Interviewer: This site on 2-oxoglutarate dehydrogenase E1 from Bacillales mixes aromatic rings, glycine-bearing loops and charges. How does a helical minibinder complement all of that?

The target is: MKVLSIMQPWAMLIVLGVKQFETRSWSTKHRGQLAIHSSKKIDKFACRQEPICSLLAKHGYTAKNLPIGVILATSHLSDCIKVILDTGASARLDDGRLVTGIEYYFGNFSEGRLAWEIQHIKKLDKYIPAKGQLGLWNHTIAASCGTSVRALNESL

The starting binder is: MIEKIKKEMEILEKKIKSDNEEILNKVMQKIDKLLDIAEKMLYKALEDLKSGKGDEKEVIKEIKELEEIIRMLRKLMIKVKKKYFELREKLEEV

Folding the sequences together gives this model.
């Protein structure tokens, strides 16, 4: 499965559905299944900033308990759309969409970047520990420890 | 108020040169607050113009100044967001 690594709290904001776009300077032809991985880094200052702090707290998260170094969710990568204009208060995508508000403020929508449209988030029941890698990387989403433990623990 | 915003903008232009992500995030927050203030002042000045309140020449001067301030603040936001998020991306891959 293809995996994208994202720093906290931004990974959680995508998993919670607050953000639908992750931007990069590069595109991909991949569409379909995409796992969301939280890197080891946390922007603690962003975690205390409103409205992020309140949104995280609503779901029981703080800078101290945000999951890191794990695959959080699976999703669907539906598109990679070029940013054609950044006004400093909004951005226009090449497909005609306007990005404003929280989505604009908490993302890099500089002209020429690619907005990765992430849909259909499915939170994992158990997070999968994984070391993050640069770019779009591959991970075998093995059966969870519960599934593997059932197979392994049948000798119990 | 306008002069205070202009003075703050000069300080922010210097701070954007930092490679410290916490400083850059604080700059982003300050620009956002100054934009909110300037946009509210512009809205009020536009309402005063429409209703004929105050000296028309003074209100038009204020509107022009606020539009320039808002344009400059938006340019600063583009610069600082680009730098902040690109610096952050360089740090994420481990």
């Amino acid at each position: 499965m293809k995996v994208l690594s994202i720093m906290q709290p931004w990974a959680m904001l995508i998993v919670l559905g607050v953000k639908q776009f992750e931007t990069r300077s590069w595109s991909t032809k991949h569409r379909g299944q995409l796992a969301i991985h939280s890197s080891k880094k946390i922007d603690k200052f962003a975690c205390r900033q409103e409205p992020i702090c309140s949104l995280l707290a609503k779901h029981g998260y703080t800078a101290k308990n945000l999951p890191i170094g794990v695959i959080l969710a699976t999703s669907h990568l539906s598109d990679c759309i070029k940013v054609i204009l950044d006004t400093g208060a909004s951005a226009r995508l090449d497909d005609g969409r306007l990005v404003t508000g929280i989505e604009y403020y908490f993302g890099n929508f500089s002209e020429g970047r690619l907005a990765w449209e992430i849909q259909h988030i499915k939170k994992l029941d158990k997070y999968i520990p994984a070391k993050g890698q640069l770019g779009l990387w591959n991970h075998t989403i093995a059966a969870s420890c519960g599934t593997s433990v059932r197979a392994l623990n049948e000798s119990l | 108020m306008i002069e205070k915003i202009k003075k703050e903008m000069e300080i922010l232009e210097k701070k954007i040169k930092s490679d410290n992500e916490e400083i850059l995030n604080k700059v982003m927050q300050k620009i956002d607050k100054l934009l909110d203030i300037a946009e509210k002042m512009l809205y009020k000045a536009l309402e005063d113009l429409k209703s004929g309140k105050g000296d028309e020449k003074e209100v038009i001067k204020e509107i022009k100044e606020l539009e320039e301030i808002i344009r400059m603040l938006r340019k600063l936001m583009i610069k600082v967001k680009k730098k902040y998020f690109e610096l952050r991306e360089k740090l994420e891959e481990v």

Designer: Each mutant is compared with the incumbent, the best design so far. All structures and outcomes here are computed, not measured.

Interviewer: In the binder's second helix, K26 touches target F45 and D32 touches target Y105. With K26D and D32M, would the complex be more or less stable?

Designer: Far more stable, by prediction, so both carry forward. D26 has no steady contact, while M32 reaches target Y105 and F106. Methionine probably suits those rings better than a carboxylate, though neither substitution is isolated.

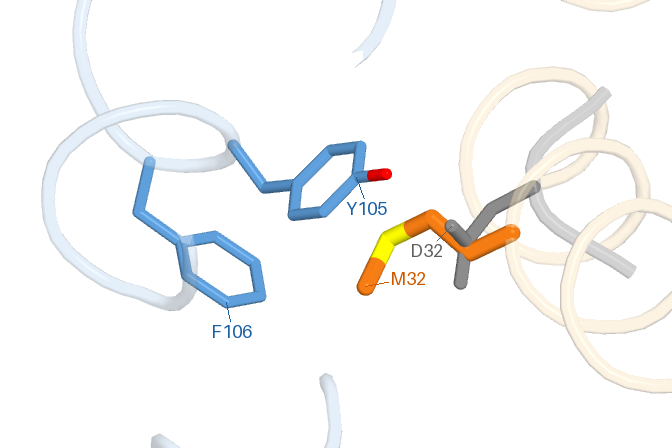
D32M beside target Y105 and F106, with the old side chain gray, the new one orange and target residues blue. Only one of the repeated predictions is pictured each time, with dashes for its possible hydrogen bonds; the text counts only contacts that most of the models share.

Interviewer: Binder E22 meets target F45 and R48, M32 those rings, and third-helix M77 target G88 and Y105. Does it bind better with E22Y, M32Y and M77Q?

Designer: No, far worse in the model, with no reliable placement. Losing the salt bridge to R48 or either methionine could be responsible.

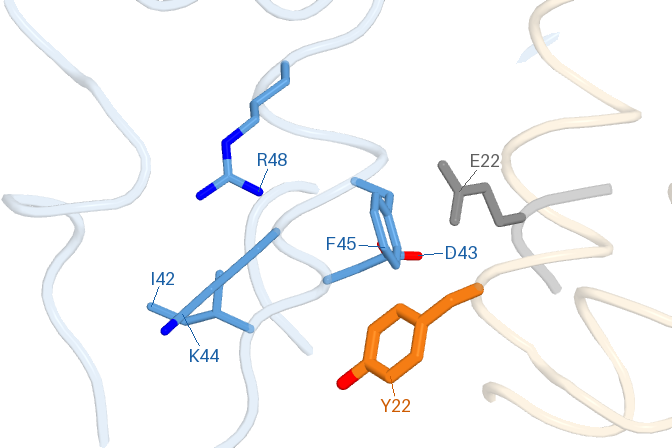
E22Y with target F45, R48 and their neighbours.

Interviewer: Binder R74 and I78 lie along the target's D86 to A89 stretch. Suppose M32F, R74K and I78S were present. Would this be a poorer binder?

Designer: Yes, a far poorer one is predicted. F32 misses target F106, K74 loses target T87, and S78 hydrogen-bonds to target D86 but leaves T87 and G88. Reduced packing is the likely cost.

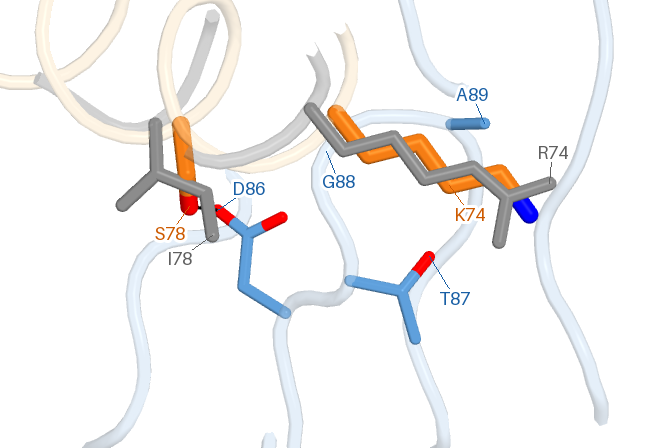
R74K and I78S against target D86 to A89.

Interviewer: Near the binder's tail, L91's backbone bonds to target K41, which E93 grazes, and E92 touches target M7. Would L91Y, E92M and E93M stabilize or destabilize the complex?

Designer: Computed stability is about equal, so the incumbent stays. Y91 keeps the backbone bond, M92 adds target I6, and M93 grazes target L134. The tail seems tolerant.

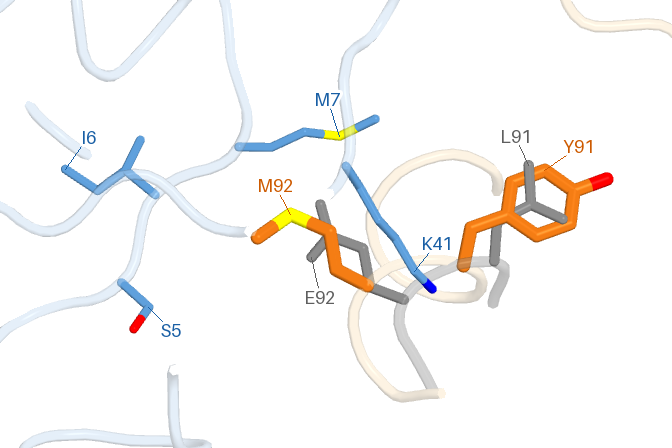
E92M and L91Y near target S5, I6, M7 and K41.

Interviewer: Binder K81 hydrogen-bonds to the backbone of target Y104 and G107, and binder E89 pairs with target R113. Is binding better with M77D, K81H and E89L?

Designer: No, it is predicted to be far worse, and the placement is uncertain. Plausibly histidine lacks lysine's reach and aspartate dislikes methionine's aromatic neighbour, while leucine cannot form the salt bridge.

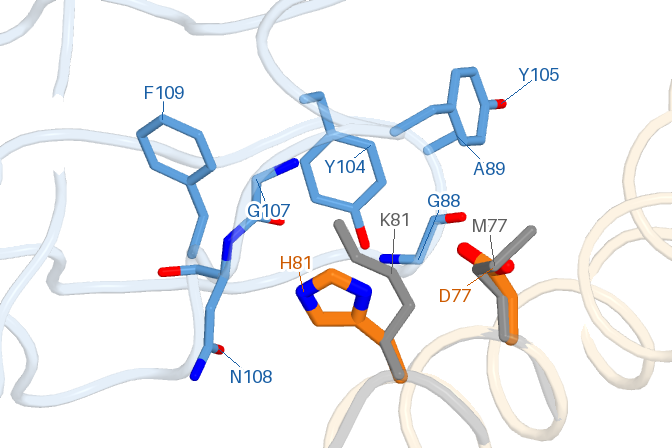
K81H and M77D laid onto the earlier pose, near target G88, Y104, Y105 and G107.

Interviewer: Binder M28 brushes target Y105, and binder F85 rests on target G107 and N108. Would M28V and F85R make a poorer binder?

Designer: Yes, far poorer by prediction, with no trustworthy pose. I suspect the lost ring, since glycine exposes backbone that a flat side chain can cover.

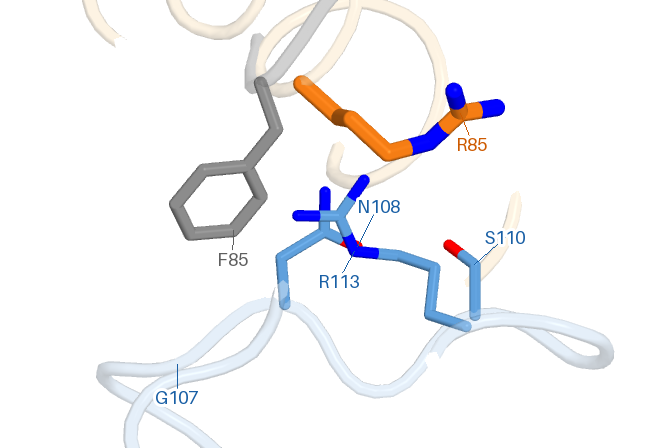
F85R near target G107, N108, S110 and R113.

Interviewer: Binder E22 pairs with target R48, and I78 covers target D86 to G88. With E22Q and I78Y, is the complex more or less stable?

Designer: Less stable, the model says. Q22 loses the salt bridge. Y78 hydrogen-bonds to target E111 but leaves T87 and G88, apparently a poor trade.

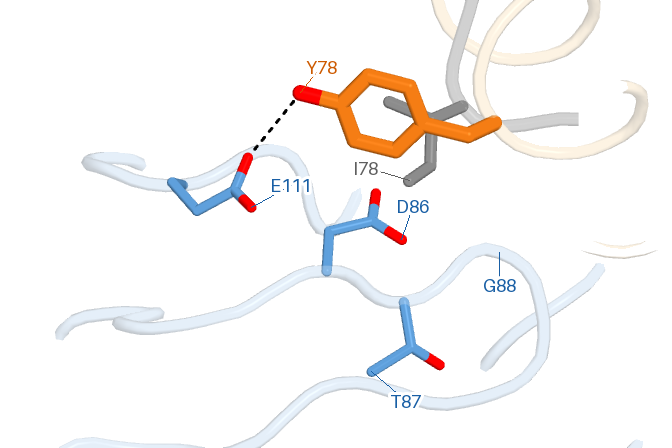
I78Y with target D86, T87, G88 and E111.

Interviewer: Binder N25 contacts target F45 and Q49, K50 has no steady partner, and R74 covers target T87 to A89. Do N25S, K50A and R74K improve binding?

Designer: Yes, predicted binding improves, and all three join the incumbent. S25 hydrogen-bonds to target Q49, and binder D26 now does too, perhaps because serine leaves room. A50 makes no steady contact, and K74 gives up T87.

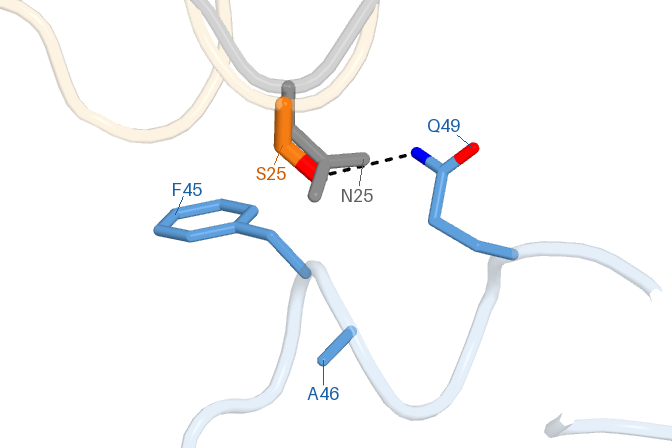
N25S beside target F45, A46 and Q49.

Interviewer: Suppose S25N, I78T and K82S were present, changing that Q49 partner, the isoleucine on the target loop and a lysine without steady contacts. A poorer binder?

Designer: Yes, far poorer in the prediction. T78 touches only target D86, S82 grazes target S110, and binder D26 loses its bond to Q49. Every replacement of I78 so far uncovers T87 and G88, which probably matters.

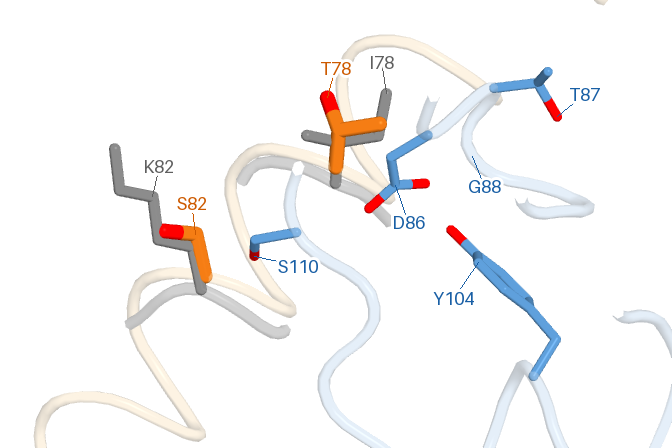
I78T and K82S near target D86 to G88, Y104 and S110.

Interviewer: Binder K81 and F85 both meet the target around G107. What would K81L and F85S do to stability?

Designer: The modelled complex is far less stable, with no dependable pose. Leucine cannot donate lysine's hydrogen bonds, and serine covers little surface; either could explain it.

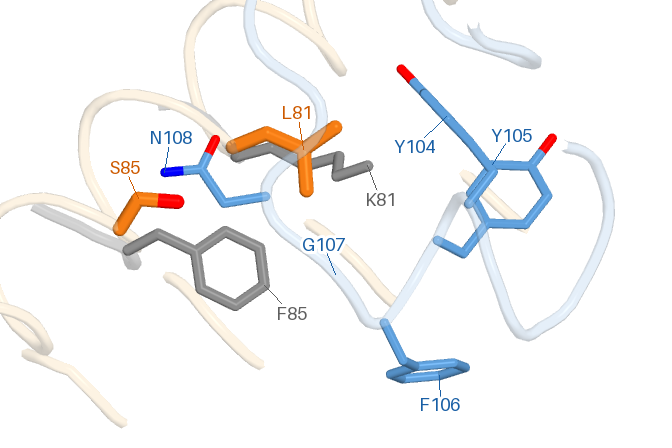
K81L and F85S laid onto the earlier pose, beside target Y104 to N108.

Interviewer: Binder Y84 hydrogen-bonds to target D43, with K81 on the target backbone and E89 on target R113. Is binding better with K81I, Y84D and E89R?

Designer: No, far worse by prediction, and the binder shifts. I81 loses the backbone bonds, and D84 sits near target D43. R89 pairs with the target's E22 but approaches its K19 and R24. Like charges probably add to the damage.

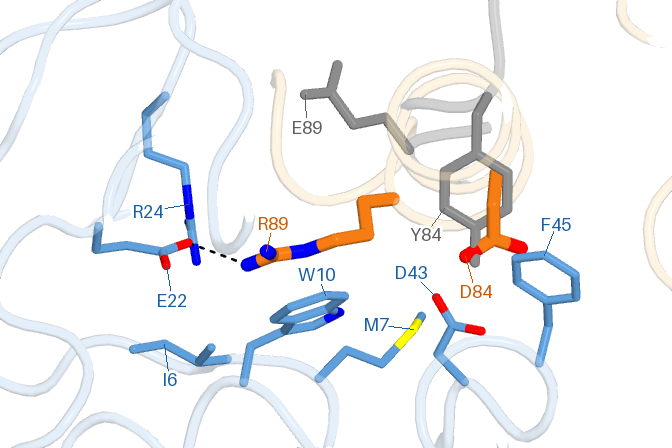
E89R and Y84D with target W10, E22, R24, D43 and F45.

Interviewer: Binder M32 touches target Y105 and F106, K74 target G88 and A89, and L91 target K41. Would M32V, K74N and L91M weaken binding?

Designer: Yes, greatly, in the model. M91 keeps its backbone bond, but V32 misses F106 and N74 only skims the loop. The shorter side chains seem to lack reach.

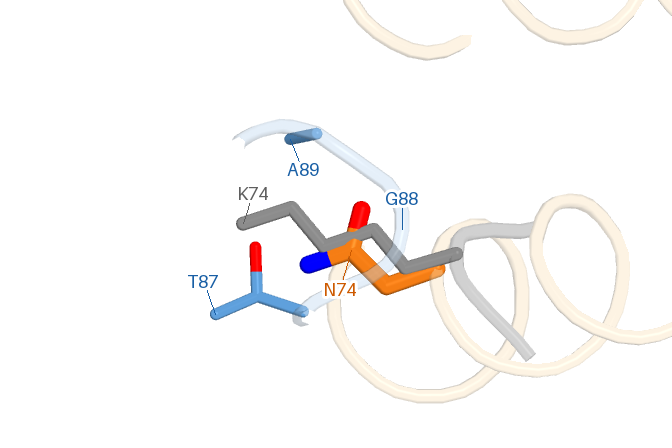
K74N beside target T87, G88 and A89.

Interviewer: Binder M72 has no steady partner, K74 is on that loop, and E92 touches target M7. More or less stable with M72E, K74R and E92M?

Designer: About equally stable, as computed, so none is kept. E72 stays unengaged, R74 regains target T87, and M92 adds target S5. Either long, basic residue appears acceptable at 74.

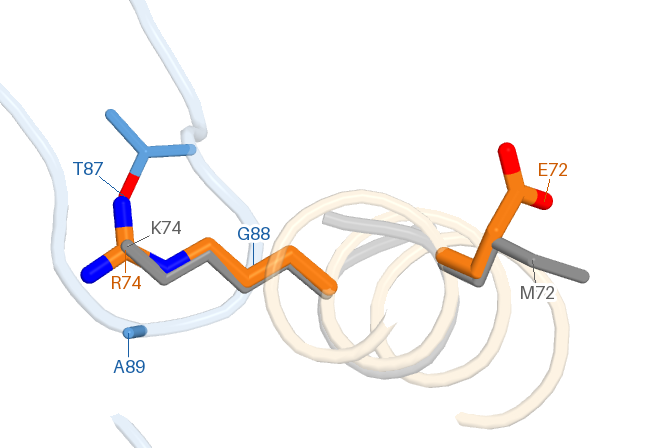
K74R and M72E, with target T87, G88 and A89.

Interviewer: The binder's terminal V94 rests on target G132 to L134, and K81 bonds to the target backbone. Does it bind better with K81A and V94L?

Designer: No, predicted binding is far worse, without a credible pose. Every mutant lacking K81 fares badly, so I suspect the alanine, although K81 never changes alone.

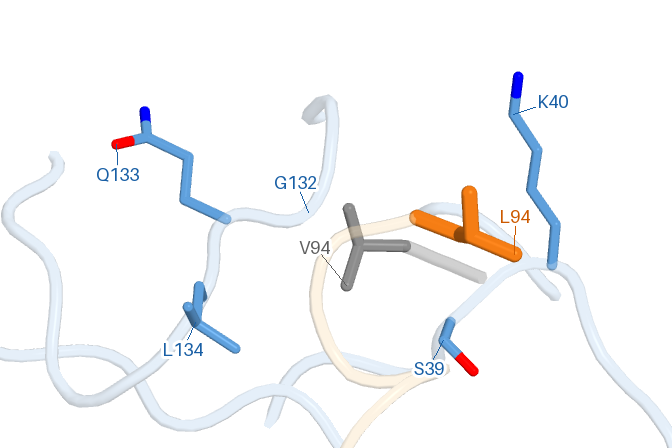
V94L near target S39, K40 and G132 to L134.

Interviewer: Binder E21 touches target F45, L35 grazes target G88 and Y105, and R88 meets target M7, W10 and D43. With E21L, L35I and R88L, would it be a poorer binder?

Designer: No, a better one is predicted, and this becomes the incumbent. L21 sits on F45, I35 remains marginal, and L88 keeps M7 and D43. Binder E93 gains a backbone bond with target K40. Leucines may suit F45 and M7 better than charges do, but the credit cannot be divided.

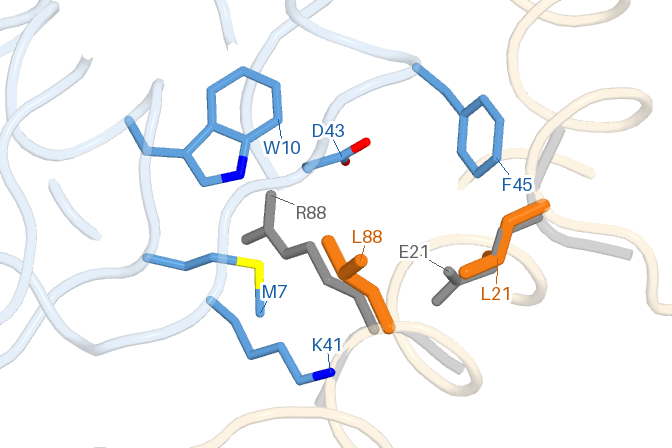
R88L and E21L with target M7, W10, K41, D43 and F45.

Interviewer: Binder K44 and M72 have no steady target contacts. Would K44S and M72V raise or lower stability?

Designer: Predicted stability is about the same, probably because neither replacement engages the target. The incumbent stays.

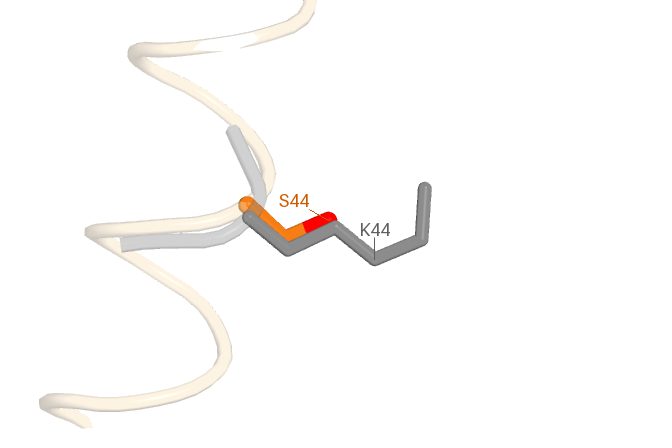
K44S, with no target residue close enough to draw.

Interviewer: Which design is best overall?

Designer: The one carrying E21L, N25S, K26D, D32M, L35I, K50A, R74K and R88L. Its interface is confidently modelled, and it is predicted to bind far better than the start.

Its sequence is: MIEKIKKEMEILEKKIKSDNLEILSDVMQKIMKLIDIAEKMLYKALEDLASGKGDEKEVIKEIKELEEIIRMLKKLMIKVKKKYFELLEKLEEV

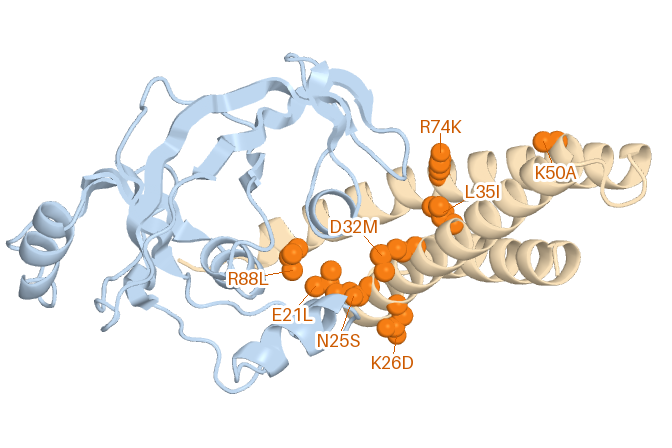
The final complex, target pale blue and binder pale orange, with side chains that differ from the start as orange spheres.

Interviewer: What does this target want from a binder?

Designer: The predictions favor nonpolar cover: binder L21 on target F45, M32 and M77 around target Y105, I78 on target T87 and G88, F85 on target G107 and N108, and L88 on target M7.

They also favor well-placed polar partners: binder K81 for the backbone of target Y104 and G107, S25 and D26 for target Q49, Y84 for target D43, and acids at 22 and 89 for target R48 and R113. Position 74 takes lysine or arginine.

Since substitutions come in groups, these preferences are inferences. The predictions argue against replacing K81, I78 or F85, putting short or aromatic residues at 32, and bringing like charges together.